# A minibinder interface with a bacterial CoA-binding domain-containing protein

## The starting design and its pose

The starting design was a 78-residue helical minibinder directed at a bacterial CoA-binding domain-containing protein. All structures and outcomes described here are computed predictions, unverified by experiment.

Target sequence: MLTDRINDFLNEKELAIVGLSTDKKAFSREIEKELLALEHRVYGINPKFTKDDNYFPSVADLPPQVKSVVIMTPKEQTMQAVQDALDKDLENFWIYQGSDTPEVLDLLKSRNKNFISGRCVLMYLPSVSGIHKFHSAIHNILRIDKNKA

Starting binder sequence: GLSLAQLGAIYDRLVAELQQTEQEEREMKAAVAAHPRRDSPEVNPAAFNRRGELDLTKFRLLKQMAATIPRIKAKAAQ

In silico complex, binder last:
Amino acid sequence: MLTDRINDFLNEKELAIVGLSTDKKAFSREIEKELLALEHRVYGINPKFTKDDNYFPSVADLPPQVKSVVIMTPKEQTMQAVQDALDKDLENFWIYQGSDTPEVLDLLKSRNKNFISGRCVLMYLPSVSGIHKFHSAIHNILRIDKNKA
Amino acid sequence: GLSLAQLGAIYDRLVAELQQTEQEEREMKAAVAAHPRRDSPEVNPAAFNRRGELDLTKFRLLKQMAATIPRIKAKAAQ
């Protein structure tokens, strides 16, 4: 089930983000921040990074225990990013909806890799993922209160 | 503390903003699909950035709704 794959991914202790922006105010940095707040060990990958404790220019620099990656690249860069991750034997992929292409997804399927696509990680974090279940109940509470007037 | 009516107004505003953001997302997806090179996001990096902005806006709205829900439930139980 997709829900189980999402939960399994978000239970991984160590995660890489490929295509992490050098701009600390960029969207990908919000993903980094939220994953760090959930106690993940997070590694940022961008060719412009100088190698540091948690930031590397390539997935080749990742510690060998890191098996899971969020791909946040512009679409024209995603195939190379995924091929690099496959060369490093990464097993679990989250391809951000702005990054996926049919060709990349076909490659991951042909290599029997676990992947999630067409989705933003932020929408599945515990802080927000249950809201839809409560929405109709809240509307009922508010409509009943208005009608008591 | 806020009344149930005040909390409800806050929640309704957040829902309306989320619906507006989701409508903008649907319009963006439809515009991309209608373009002659409709599946060519690799030549349009502005679309990648705009998608990220919409996702961040949705996330922030959802977080505020999540923070408001328990306050509504607690007030309604009084």

The binder's second helix supplied most of the interface. Its Phe48, Arg51, Gly52 and Asp55 gathered around the target loop containing Tyr96 and Gln97. Farther along, binder Phe59 lay against target Leu122, Leu125 and Val128, and binder Lys63 formed a salt bridge with target Glu34. The helix then followed target Ile131 and Ile138. From the first helix, binder Leu4, Tyr11 and Val15 met the target's helical stretch between His135 and Asp145.

Each trial made substitutions in the running best, initially the starting design.

## The second helix and the surface beneath it

In trial 1, Asp55Arg made the binder a far looser predicted partner for the target. Asp55 had hydrogen-bonded to target Tyr96 and Gln97 while nestling against Phe27, Cys120 and Met123. The variant could not be placed reliably. A long, positive side chain probably suited neither the space nor the hydrogen bonding available to a short carboxylate.

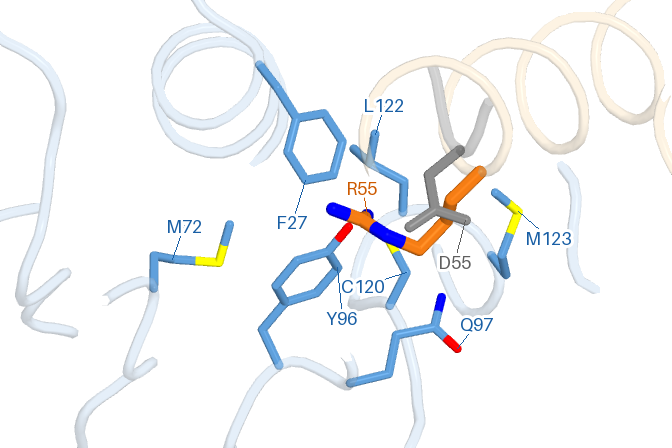
Asp55Arg is overlaid on the earlier pose near target Phe27, Tyr96 and Gln97, with the old side chain gray, the new one orange and target residues blue. Throughout, dashed lines are the polar contacts of just the one model drawn; some don't hold up in repeat predictions, and the text doesn't count them.

In trial 2, the predicted affinity of Phe48Ser/Leu56Val came out behind the running best. The Phe48 ring had covered target Thr73, Pro74, Tyr96 and Gly98, whereas serine made no lasting contact. Binder position 56 shifted from target Glu30 to Phe27, and binder Asp55 lost its hydrogen bond to target Gln97. Removing the ring was a plausible cause, although the substitutions were not separated.

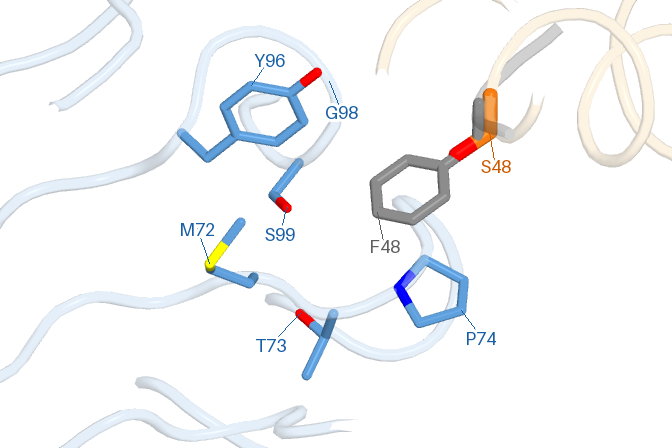
Phe48Ser is shown beside target Thr73, Pro74, Tyr96 and Gly98.

With Phe48Ser/Lys58Arg in trial 3, binding was likely to be poorer. Arginine preserved the lysine's contact with target Met123, while Ser48 again left the ring's site vacant and binder Asp55 lost touch with Met123. The shared serine strengthened the suspicion that position 48 needed a large side chain.

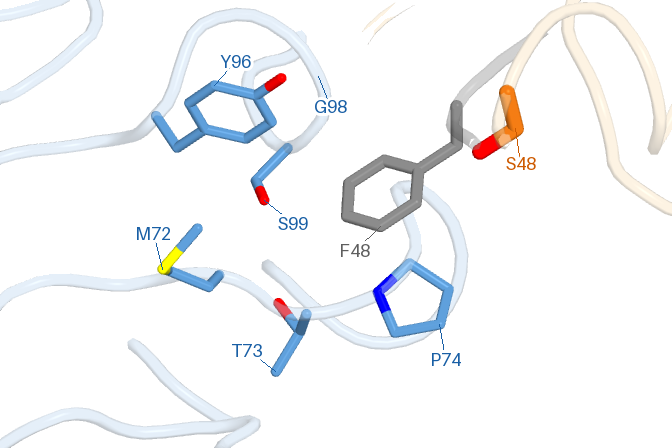
Phe48Ser is shown with target Met72, Pro74, Tyr96 and Ser99.

The Met65Thr variant of trial 4 was a weaker predicted binder than the running best. Both side chains touched target Ile131. Elsewhere, binder Ile69 gained contact with target Phe134, and binder Val15 parted from target His135. These contacts did not clearly explain the result, though threonine is shorter, more polar and less favorable in a helix.

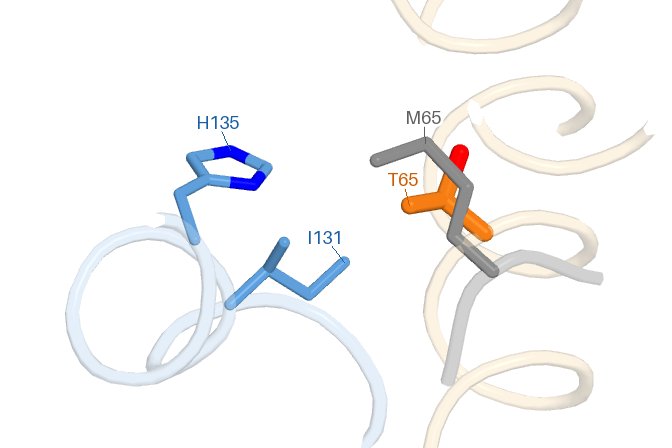
Met65Thr is shown next to target Ile131 and His135.

Trial 5 introduced Glu42Met/Asp55Ser, likely giving a poorer binder. Methionine settled against target Glu76, which the glutamate had only grazed. Ser55 retained contact with target Phe27 alone and lost the hydrogen bonds to Tyr96 and Gln97. Together with trial 1, this suggested a preference for aspartate's size and hydrogen bonding, although Met42 could have contributed.

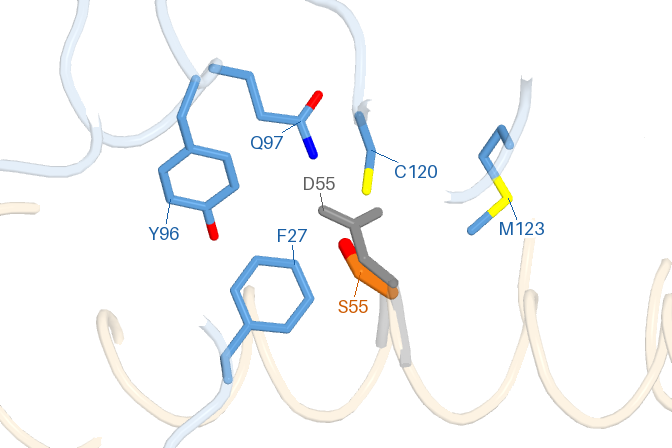
Asp55Ser is shown among target Phe27, Tyr96, Gln97, Cys120 and Met123.

With Phe59Leu engineered into the binder in trial 6, the target was expected to find it a much looser partner. Leucine still reached target Leu122 and Val128 but gave up the ring's contacts with Glu34 and Leu125. Binder Asp55 also parted from target Met123. Hydrophobicity alone appeared insufficient, perhaps because this patch required the breadth of an aromatic ring.

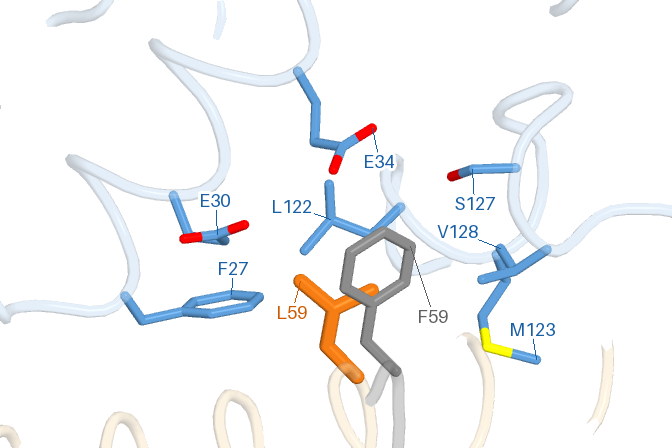
Phe59Leu is shown with target Glu34, Leu122 and Val128.

In trial 7, the computed affinity of Phe48Asn fell behind the running best. Like serine, asparagine kept none of the ring's contacts with the target loops. New contacts elsewhere, including a salt bridge from binder Glu42 to target Lys75, did not compensate. This single substitution directly supported a role for phenylalanine, probably in burying the surface around target Pro74 and Tyr96.

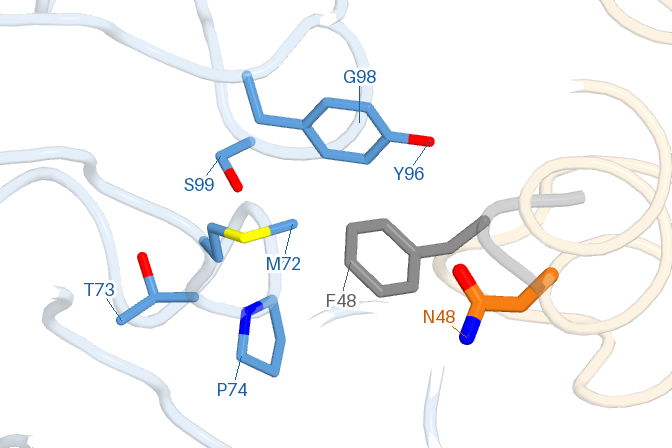
Phe48Asn is shown near target Thr73, Pro74, Tyr96 and Gly98.

The Ala66Lys/Ile72Thr variant of trial 8 was modelled as a far weaker binder. Ala66 had rested against target Ile131, and Ile72 against target Ile138, but the variant yielded no dependable pose. Lysine may have crowded a close nonpolar contact, or threonine may have reduced hydrophobic coverage. The trial could not distinguish these explanations.

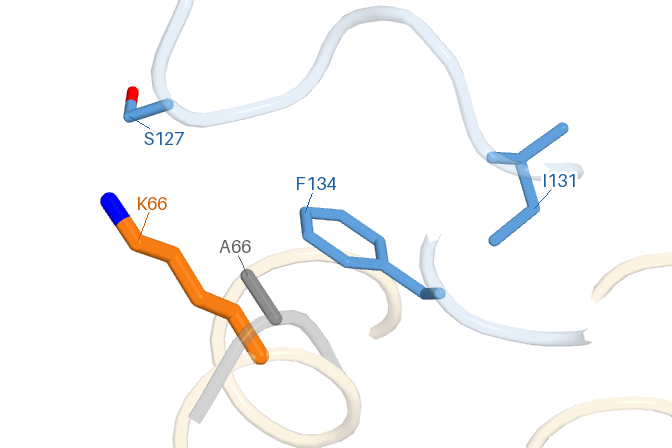
Ala66Lys is shown with target Ser127, Ile131 and Phe134.

## The patch around target Leu122 and Val128

Trial 9 placed Phe59Asn in the binder, with much poorer binding likely. Asparagine touched target Leu122 and hydrogen-bonded to its backbone, but abandoned Glu34, Leu125 and Val128. Neither that bond nor a new salt bridge from binder Arg37 to target Glu76 appeared to repay the lost nonpolar contact.

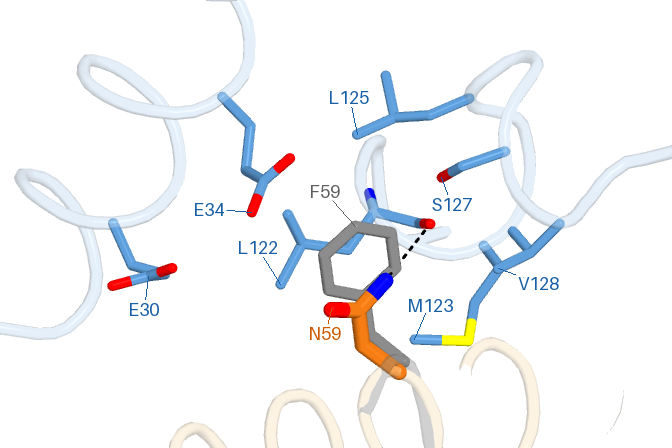
Phe59Asn is shown among target Glu34, Leu122, Leu125 and Val128.

In trial 10, Phe59Ile produced a far looser predicted partner. Its placement was too uncertain to show what became of the ring's contacts. As with leucine, a smaller aliphatic side chain seemed unable to replace phenylalanine.

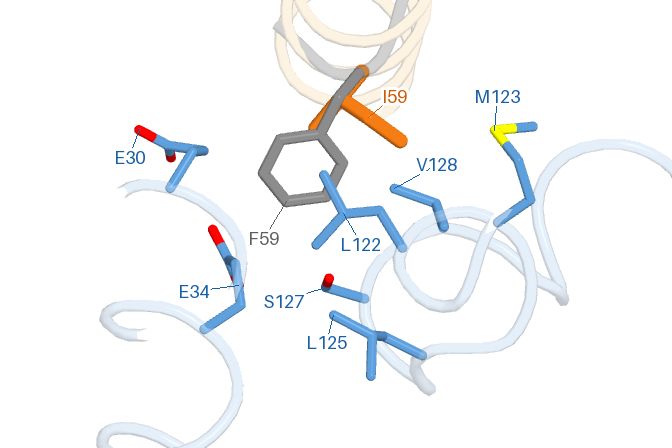
Phe59Ile is shown beside target Leu122, Leu125 and Val128.

In trial 11, the predicted affinity of Asp12Leu/Phe59Leu came out far behind. On the first helix, Leu12 made fuller contact with target Leu142 than aspartate had. Leu59 touched target Glu34, Leu122 and Val128 but again missed Leu125. The result resembled Phe59Leu alone, suggesting that the added contact could not offset removal of the ring.

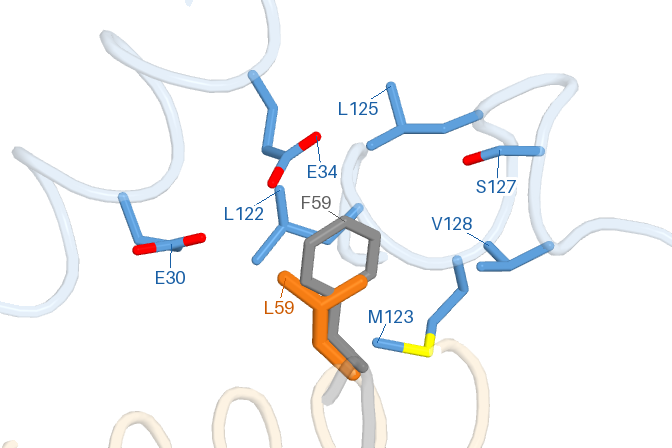
Phe59Leu is shown with target Glu34, Leu122, Leu125 and Val128.

## The flanks of the interface

With Pro41Lys/Glu42Gln in trial 12, binding was likely to be comparable, and the running best was retained. Early in the second helix, Pro41 had made no persistent contact and Glu42 had only brushed target Glu76. Neither replacement engaged the target steadily, which fitted the neutral outcome.

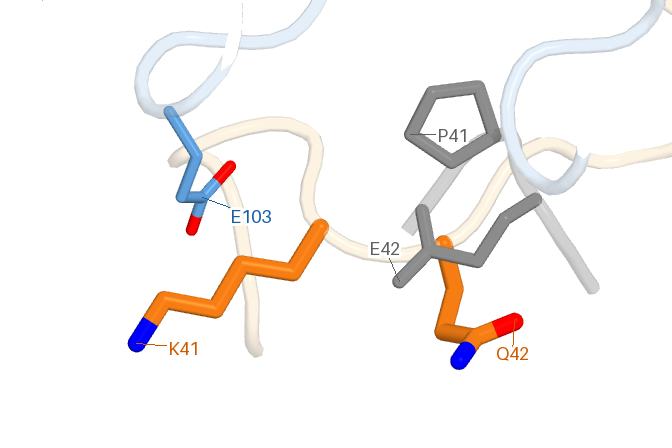
Pro41Lys/Glu42Gln is shown with target Glu103, with the old binder overlaid on the new pose.

The Leu4Thr/Leu62Lys variant of trial 13 was predicted to be a roughly equivalent binder and was not kept. Thr4 merely skimmed target Leu142, where leucine had contacted Ile141, Leu142 and Asp145. Lys62 maintained contact with target Val128 and Ile131 and added Met123, plausibly through its hydrocarbon stem. Either both substitutions were tolerated or their effects cancelled.

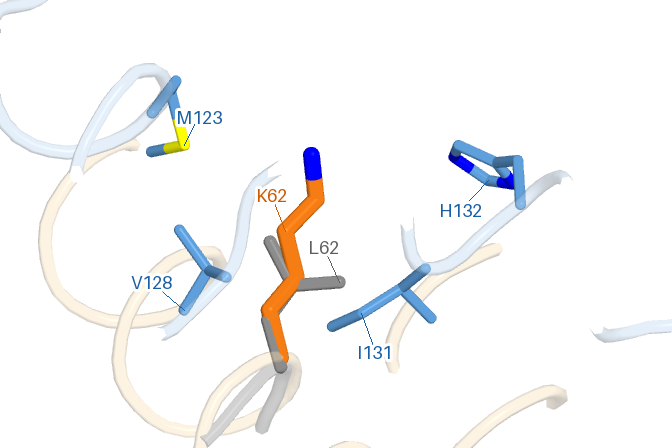
Leu62Lys is shown near target Met123, Val128, Ile131 and His132.

Trial 14 introduced Pro45Arg/Lys73Met, likely giving a better binder, and this became the running best. Where Pro45 had lacked stable contact, arginine formed a salt bridge with target Glu76. Toward the other end of the second helix, Met73 lay against target Ile138, which lysine had scarcely reached. Binder Ile69 and Ala76 also gained contacts with target Phe134 and Ile141, respectively. Charge pairing, removal of a helical proline and added nonpolar contact could each have helped, so neither substitution earned sole credit.

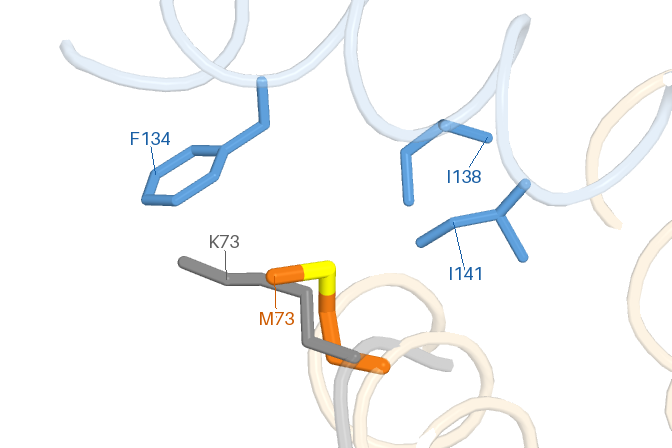
Lys73Met is shown alongside target Phe134, Ile138 and Ile141.

## The loop bearing target Tyr96 and Gln97

With Arg51Gln added in trial 15, the target was expected to find the binder a tighter partner, and the substitution was carried forward. In the running best, Arg51 had touched target Tyr96 and Gln97 and hydrogen-bonded to the latter. Glutamine kept both neighbors but instead made a backbone hydrogen bond with Tyr96. Binder Lys29 now bonded to target Gln97, and binder Met73 reached target Ile141. The shorter, neutral side chain may have allowed a better polar network around the loop.

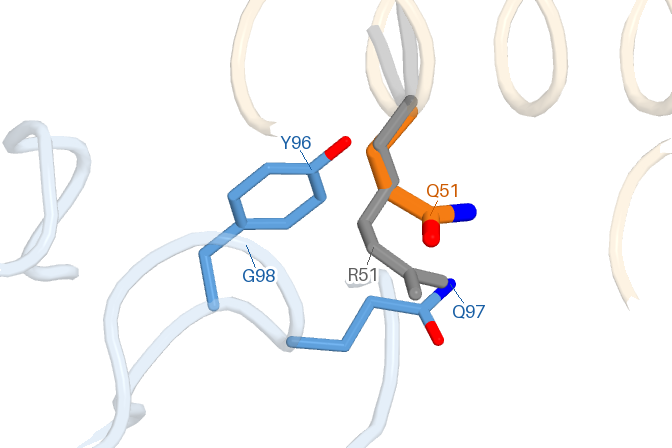
Arg51Gln is shown beside target Tyr96, Gln97 and Gly98.

In trial 16, the predicted affinity of Glu25Lys came out behind the running best, and the substitution was discarded. On the first helix, Glu25 had made only glancing contact with target Gln97, whereas lysine hydrogen-bonded to it. Binder Gln51 switched its hydrogen bond from target Tyr96 to Gln97, and binder Asp55 lost its own bond to Gln97. The added donor apparently disturbed the existing network, and a new salt bridge from binder Asp12 to target Lys146 did not compensate.

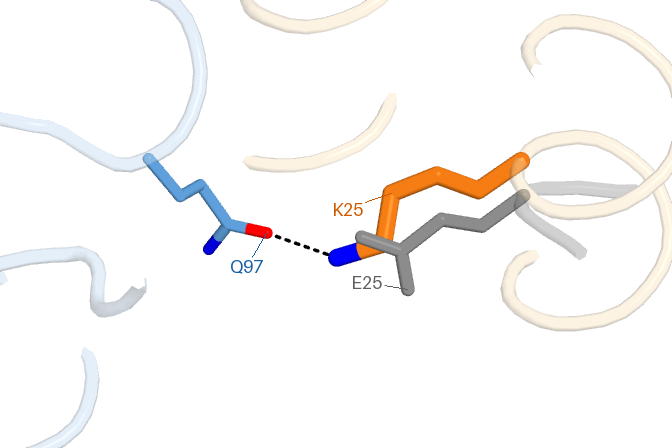
Glu25Lys is shown with target Gln97.

## The complete interface

The overall best design was Pro45Arg/Arg51Gln/Lys73Met, from trial 15, which was predicted to bind far better than the starting design and had a confidently modelled interface.

Final binder sequence: GLSLAQLGAIYDRLVAELQQTEQEEREMKAAVAAHPRRDSPEVNRAAFNRQGELDLTKFRLLKQMAATIPRIMAKAAQ

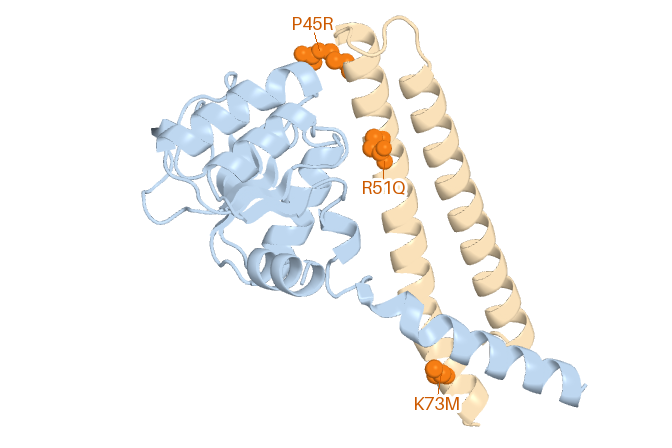
The final complex is shown with the target pale blue, the binder pale orange and the Pro45Arg/Arg51Gln/Lys73Met side chains as orange spheres.

The predictions favored a binder anchored by three second-helix residues: aromatic Phe48 against target Pro74 and Tyr96, short, acidic Asp55 bonding to target Tyr96 and Gln97, and aromatic Phe59 across target Leu122, Leu125 and Val128. Every replacement tried at binder position 59 carried a large predicted penalty, even when hydrophobic. Around these anchors, the predictions preferred neutral glutamine to arginine at binder position 51 and methionine to threonine at 65. They also favored, as a pair, positive Arg45 facing target Glu76 and nonpolar Met73 facing target Ile138.

The changes to avoid were replacing either phenylalanine with a smaller residue, exchanging Asp55, combining lysine at binder position 66 with threonine at 72, and placing lysine at 25 beside target Gln97. New hydrogen bonds or salt bridges did not rescue predicted binding when they came at the expense of the anchors' contacts.